Biochemist: What surface does this minibinder cover on its target, a bacterial DUF4911 domain-containing protein?

Target: METLKILYRIPSQYIAYLKTTIESYDGMAVVTTVDPQAALVELKVSPGCETLIHELLDHLTIYENIPLTRIVRPGPNQP

Starting binder: NSKSAKKAKKKELRKQLKDSRKLKKQQEKNFKKKYKKLKKELKKSGGSKESKRKIKILEKHYKREQRIMKKVFNQLKRELAQ

Predicted complex (target, then binder):
């Protein structure tokens, strides 16, 4: 599978809003809560939607002041 | 087992509902603050096209935020009723 997976930390109070916002754009991405206690969510971004998702996340962060922190996870090919 | 997990789920949903109400109030406050500033700029500019455009963009963003929050509340309330 060639979907882009991006991991974010977001305070739990924004998770419902984030999921609903992203899901309102048909087929752009799926949001899965990885650990609700650790406030960790994963975005599975459809191929070709990378620019759209980054523009949306910038709007949420910059304009709406939702604190999103990208978490870089070592991949299977990274020590 | 299943009963305990259901109780914990409802507690989490009620917390999300409370937090979502807080977010909605913050969105309203931010909109009103920005709207007041842009209205003053519109008056000072004599009704310029640029000032009118900024207000329309602000209103469009807020309308989208309101629509999303409505869906959030509807989904949370539906899950709580289960």
């Amino acid at each position: 599978m060639e979907t882009l997976k991006i991991l974010y930390r977001i305070p739990s109070q924004y998770i419902a809003y984030l999921k609903t916002t992203i899901e309102s754009y048909d087929g752009m991405a799926v949001v899965t809560t990885v650990d609700p206690q650790a406030a960790l969510v994963e975005l599975k971004v459809s191929p070709g939607c990378e620019t759209l998702i980054h523009e949306l996340l910038d709007h949420l962060t910059i304009y709406e002041n939702i604190p999103l922190t990208r978490i870089v996870r070592p991949g299977p090919n990274q020590p | 087992n299943s009963k305990s997990a259901k109780k914990a789920k409802k507690k989490e949903l009620r917390k999300q509902l409370k937090d979502s109400r807080k977010l909605k109030k913050q969105q309203e406050k931010n909109f009103k603050k920005k709207y007041k500033k842009l209205k003053k700029e519109l008056k000072k500019s004599g009704g310029s096209k640029e000032s009118k455009r900024k207000i329309k963009i602000l209103e469009k963003h807020y309308k989208r935020e309101q629509r999303i929050m409505k869906k959030v509340f509807n989904q949370l309330k539906r899950e709580l009723a289960q």

Structural biologist: A mostly helical patch, running from target S12 to Y25 and taking in H59, Y63 and E64. Both binder helices lie against it. Every structure and every effect on binding here is computed, not measured.

Biochemist: The first round is K33Q. Binder K33, in helix 1, has no steady target contact. Is that a predicted gain or loss?

Structural biologist: Seemingly neither. Glutamine makes no contact either, so this charge appears dispensable. The starting design remains the incumbent.

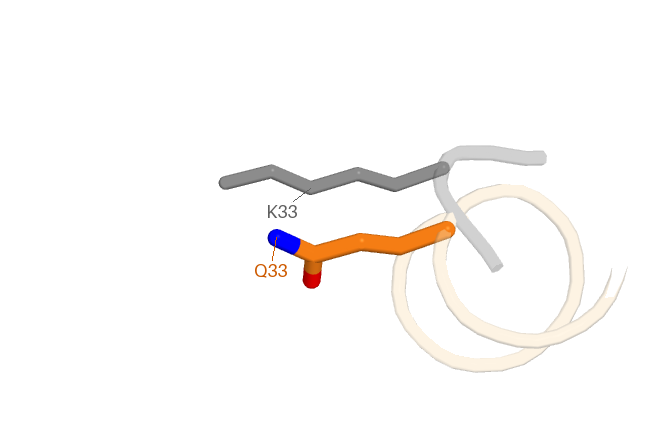
K33Q has no target residue near enough to draw; close-ups show old side chains gray, new ones orange and target residues blue. Dashes in these pictures mark polar contacts in a single prediction; some don't hold up in repeat predictions, and the text doesn't count them.

Biochemist: Next is Q16R/E65A. Binder Q16 grazes target A16, while binder E65, in helix 2, rests against the like-charged target E64. Does affinity improve?

Structural biologist: No, predicted affinity drops sharply, and no reliable pose emerges. Alanine removes a possible repulsion but also packing surface, and arginine adds bulk. Either change could be responsible.

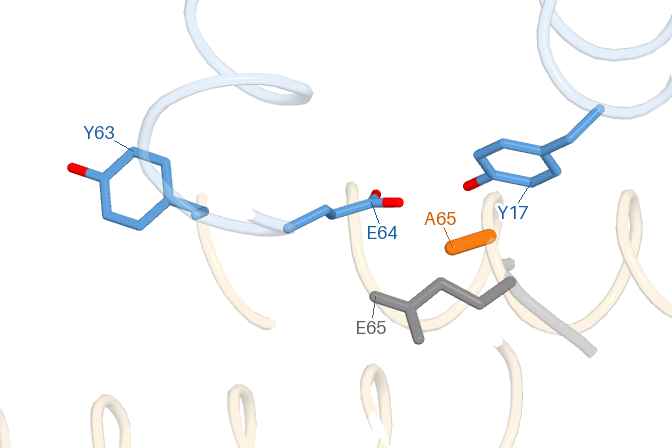
E65A is shown with target Y17, Y63 and E64.

Biochemist: Binder H61, in helix 2, lies against target H59 and Y63. Should I expect H61I to leave binding intact or change it?

Structural biologist: Expect a large change for the worse, with no dependable pose. Branched isoleucine probably cannot replace a flat, polar ring beside those two rings.

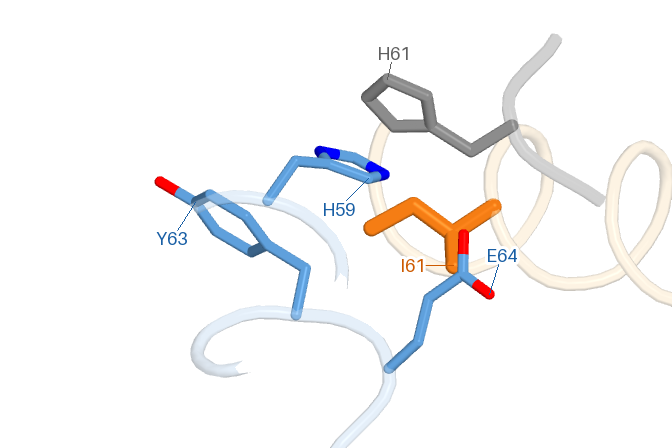
H61I is shown with target H59, Y63 and E64.

Biochemist: Binder N30, in helix 1, makes no lasting target contact. Does binding survive N30E?

Structural biologist: Yes, and it is predicted to improve, making this the incumbent. Glutamate forms no contact that explains the gain. It favors helices more than asparagine does and might pair with nearby binder lysines.

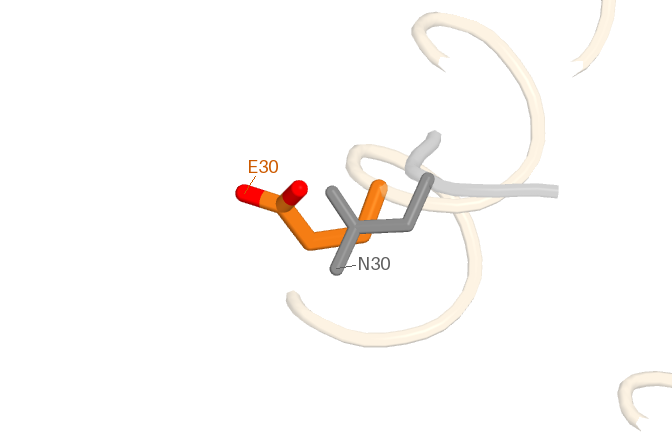
N30E is shown with no target residue in range.

Biochemist: Now K15Q/Q27V, both in helix 1. Binder K15 hydrogen-bonds to target S12, and Q27 brushes target Y17 and E64. Gain or loss?

Structural biologist: A large predicted loss, without a trustworthy pose. Glutamine may be too short to reach S12, and valine suits helices poorly, but I cannot separate their effects.

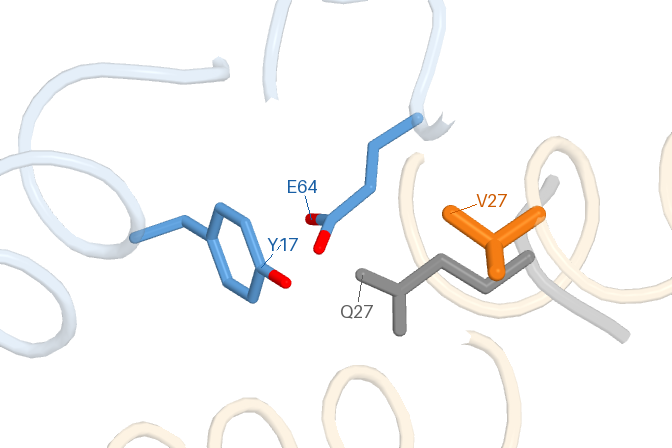
Q27V is shown with target Y17 and E64.

Biochemist: K15F/L23Y replaces that same lysine, plus the binder leucine nestled against target Y14 and Y17. Does this raise affinity?

Structural biologist: No, computed affinity falls steeply, and the binder finds no convincing placement. Phenylalanine cannot donate the hydrogen bond to S12, and tyrosine may crowd the space leucine fills. Either could suffice.

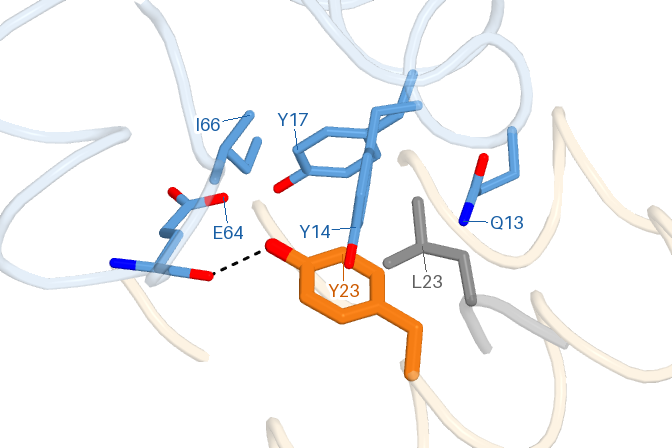
L23Y is shown with target Q13, Y14, Y17, E64 and I66.

Biochemist: In K22M/Q27E, binder K22 has no steady contact, and Q27 sits lightly against target Y17 and E64. Should I expect binding to change?

Structural biologist: Yes, greatly for the worse in the prediction, which gives no clear pose. The new glutamate might repel target E64, though methionine's part is unknown.

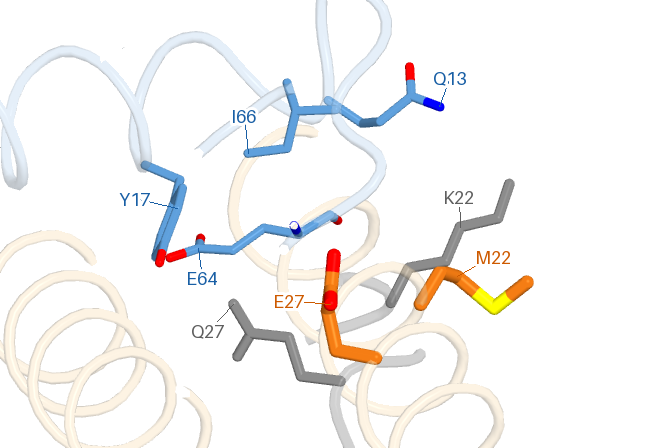
Q27E and K22M are shown with target Q13, Y17, E64 and I66.

Biochemist: Binder K37, in helix 1, stays clear of the target. Does binding come through K37A intact?

Structural biologist: No, it is predicted to weaken, so the N30E design stays. Alanine also stays clear, leaving the loss unexplained by contacts.

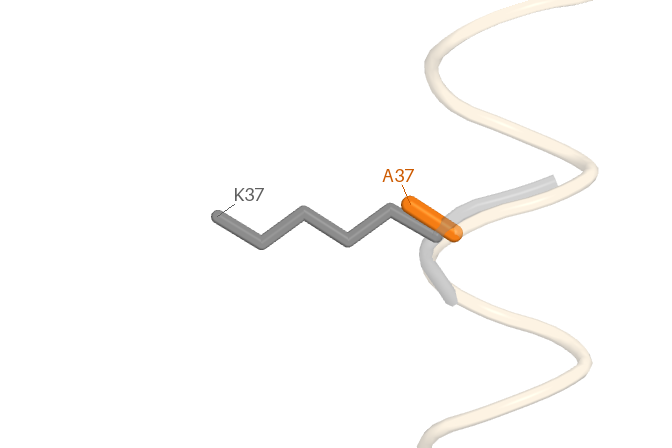
K37A is shown with the old binder laid onto the new pose and no target residue in range.

Biochemist: Then K39L/Q75N. Binder K39, in helix 1, has no regular partner on the target, and Q75, in helix 2, skims target T20. Gain or loss?

Structural biologist: Seemingly a gain in modelled binding, and both changes join N30E in the incumbent. Leucine makes no target contact and asparagine still skims T20, so the contacts offer no reason, and neither change can take sole credit.

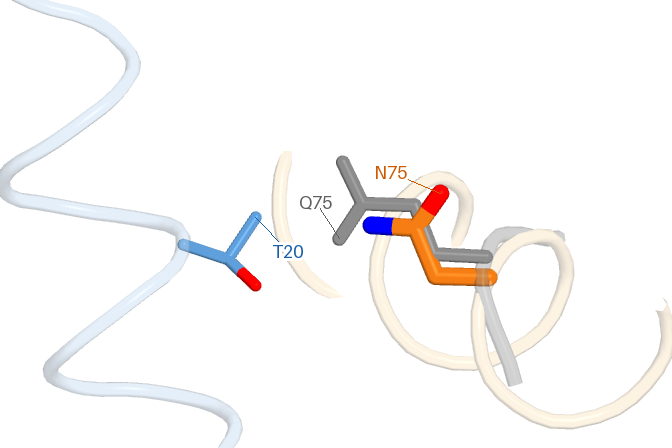
Q75N is shown with target T20.

Biochemist: On this incumbent, binder H61 still leans on target H59 and Y63. Does H61I improve affinity here?

Structural biologist: No, predicted affinity drops a long way. The binder adopts a different pose, with isoleucine against target Y25 and L52. It finds greasy neighbors, but apparently they cannot make up for the original fit.

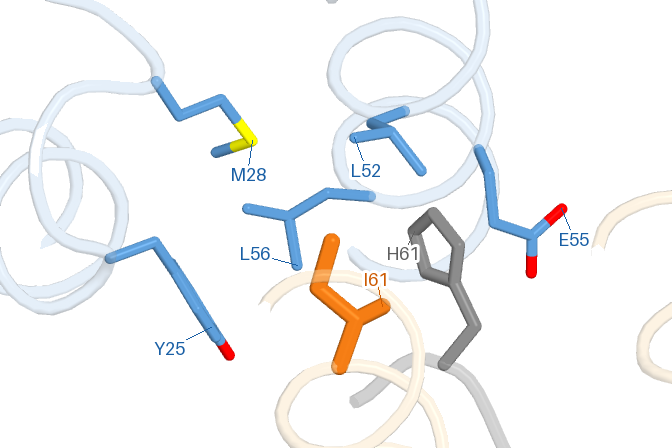
H61I is shown with target Y25, M28, L52, E55 and L56, the old binder laid onto the new pose.

Biochemist: K3A/H61I pairs that histidine change with trimming binder K3, which has no steady contact early in helix 1. Should I expect binding to hold or change?

Structural biologist: Expect it to worsen greatly. The pose shifts, isoleucine only grazes target H59 and E64, and alanine makes no contact. Since H61I does similar damage alone, it is the likely cause.

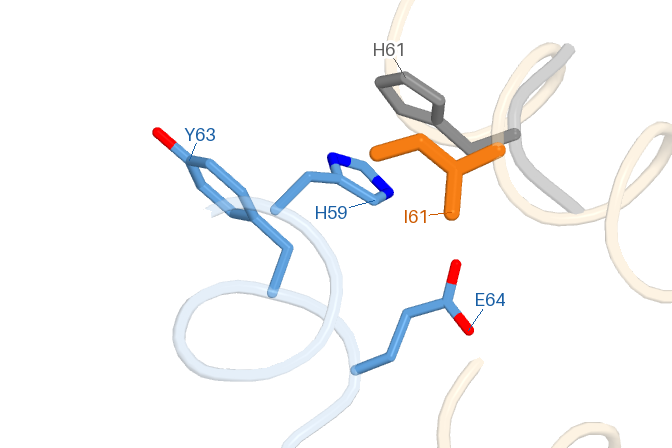
H61I is shown with target H59, Y63 and E64.

Biochemist: S51G/K71M sits in helix 2. Binder S51 has no lasting target contact, while K71 lies across target T20. Does binding survive?

Structural biologist: No, it weakens severely in the prediction, with no reliable pose. Glycine may loosen the helix, and methionine removes a charge at the interface. This pair alone cannot tell us which matters.

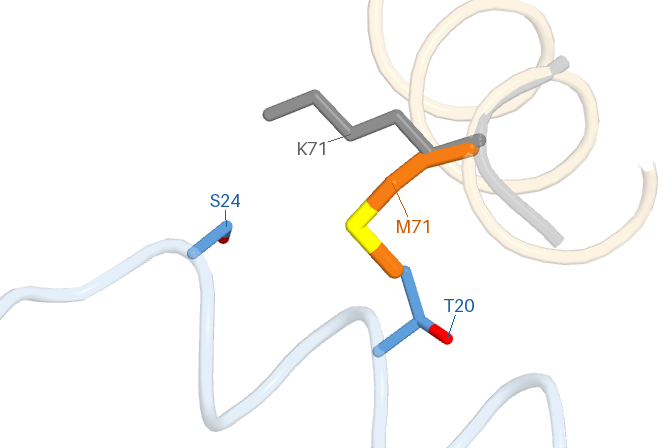
K71M is shown with target T20 and S24, the variant laid onto the earlier design's pose.

Biochemist: What about E65Q/K70P? Binder E65 presses against target E64 despite their shared charge, and K70 has no steady contact. Gain or loss?

Structural biologist: A predicted loss. Yet glutamine keeps the packing and hydrogen-bonds to target E64, and binder V72 gains contact with target Y17. Proline makes no contact but tends to kink helices, so it may mask a benefit. Neither change is isolated.

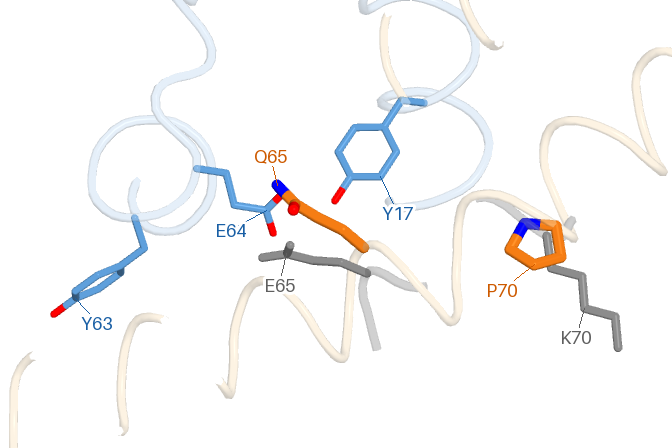
E65Q and K70P are shown with target Y17, Y63 and E64.

Biochemist: Binder V72, in helix 2, sits against target A16 and T20. Does V72A improve affinity?

Structural biologist: No, modelled affinity drops markedly. Alanine touches the same residues, but binder K15 loses its hydrogen bond to target S12. Valine's extra bulk may seat the binder so that helix 1 can reach its own partner.

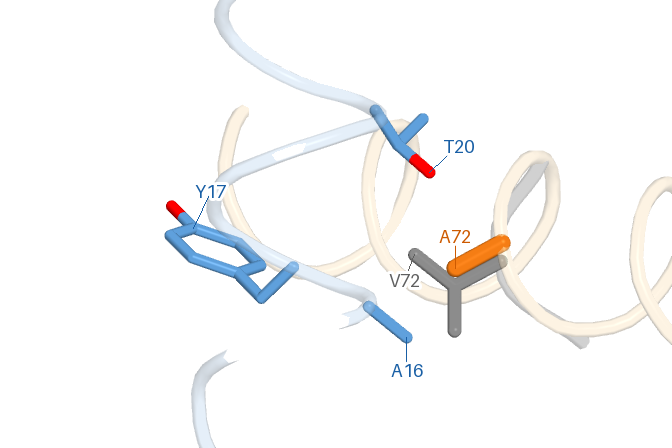
V72A is shown with target A16, Y17 and T20.

Biochemist: Take K71M alone, replacing the binder lysine on target T20. Should I expect binding to stay intact or change?

Structural biologist: Expect a large change for the worse, with no credible pose. So this change does not need S51G to do harm. Methionine offers a similarly long chain, which suggests lysine's charged tip matters, perhaps by suiting this polar edge.

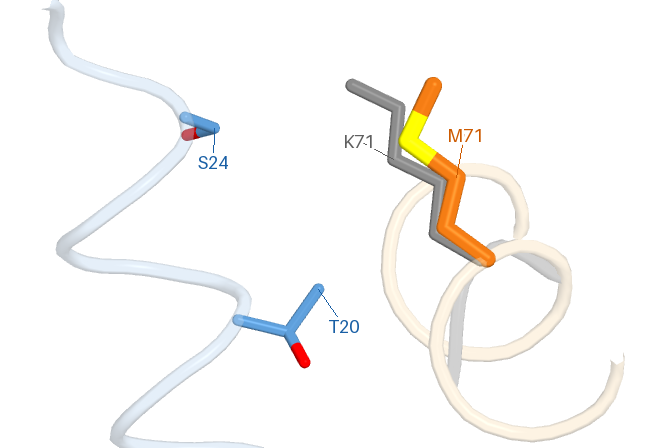
K71M is shown with target T20 and S24, the variant laid onto the earlier design's pose.

Biochemist: Binder K60, in helix 2, makes no steady target contact. Does binding survive K60A?

Structural biologist: Yes, predicted binding is about level, and the incumbent stays. Alanine makes no contact either, so this side chain seems to matter little.

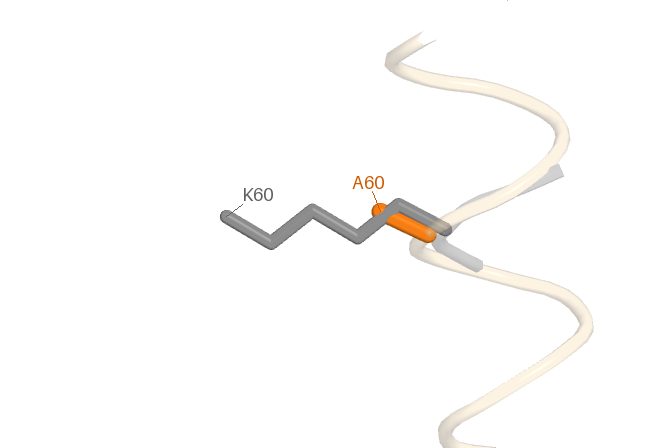
K60A is shown with no target residue in range.

Biochemist: Which design is best overall?

Structural biologist: N30E/K39L/Q75N, predicted to bind far better than the start, with a confidently modelled interface. It keeps the original contacts and adds a hydrogen bond from binder R64 to target Y25, in a loop.

Final binder: NSKSAKKAKKKELRKQLKDSRKLKKQQEKEFKKKYKKLLKELKKSGGSKESKRKIKILEKHYKREQRIMKKVFNNLKRELAQ

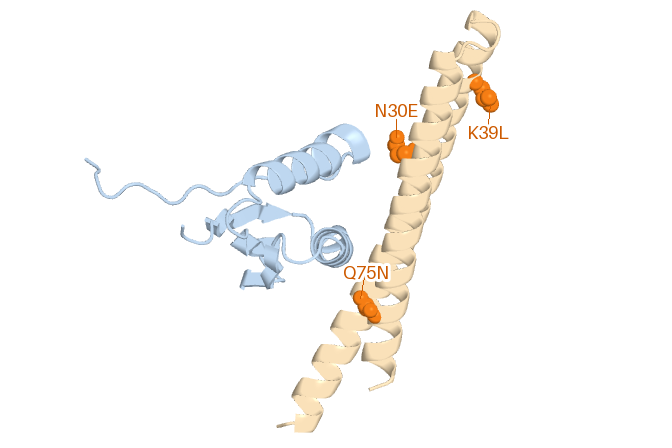
The final complex shows the target pale blue, the binder pale orange and the side chains changed from the start as orange spheres.

Biochemist: So what does this target want?

Structural biologist: The predictions favor a hydrophobic center, with binder L23, I68 and M69 around target Y17, and valine's bulk at binder 72 against target A16 and T20. I68 and M69 are never varied, so their role rests on contacts alone.

Around that center, they favor histidine at binder 61 against target H59 and Y63, and lysine at binder 71 on target T20. Keeping binder K15 for target S12 looks prudent, although it is only replaced alongside other changes. Binder D19 and R64 add contacts with target Q13 and Y25.

Avoid isoleucine at binder 61, methionine at 71, alanine at 72 and, less certainly, proline within helix 2 or glutamate at 27. Positions away from the target still deserve care: the predictions favor glutamate at binder 30 and keeping lysine at 37.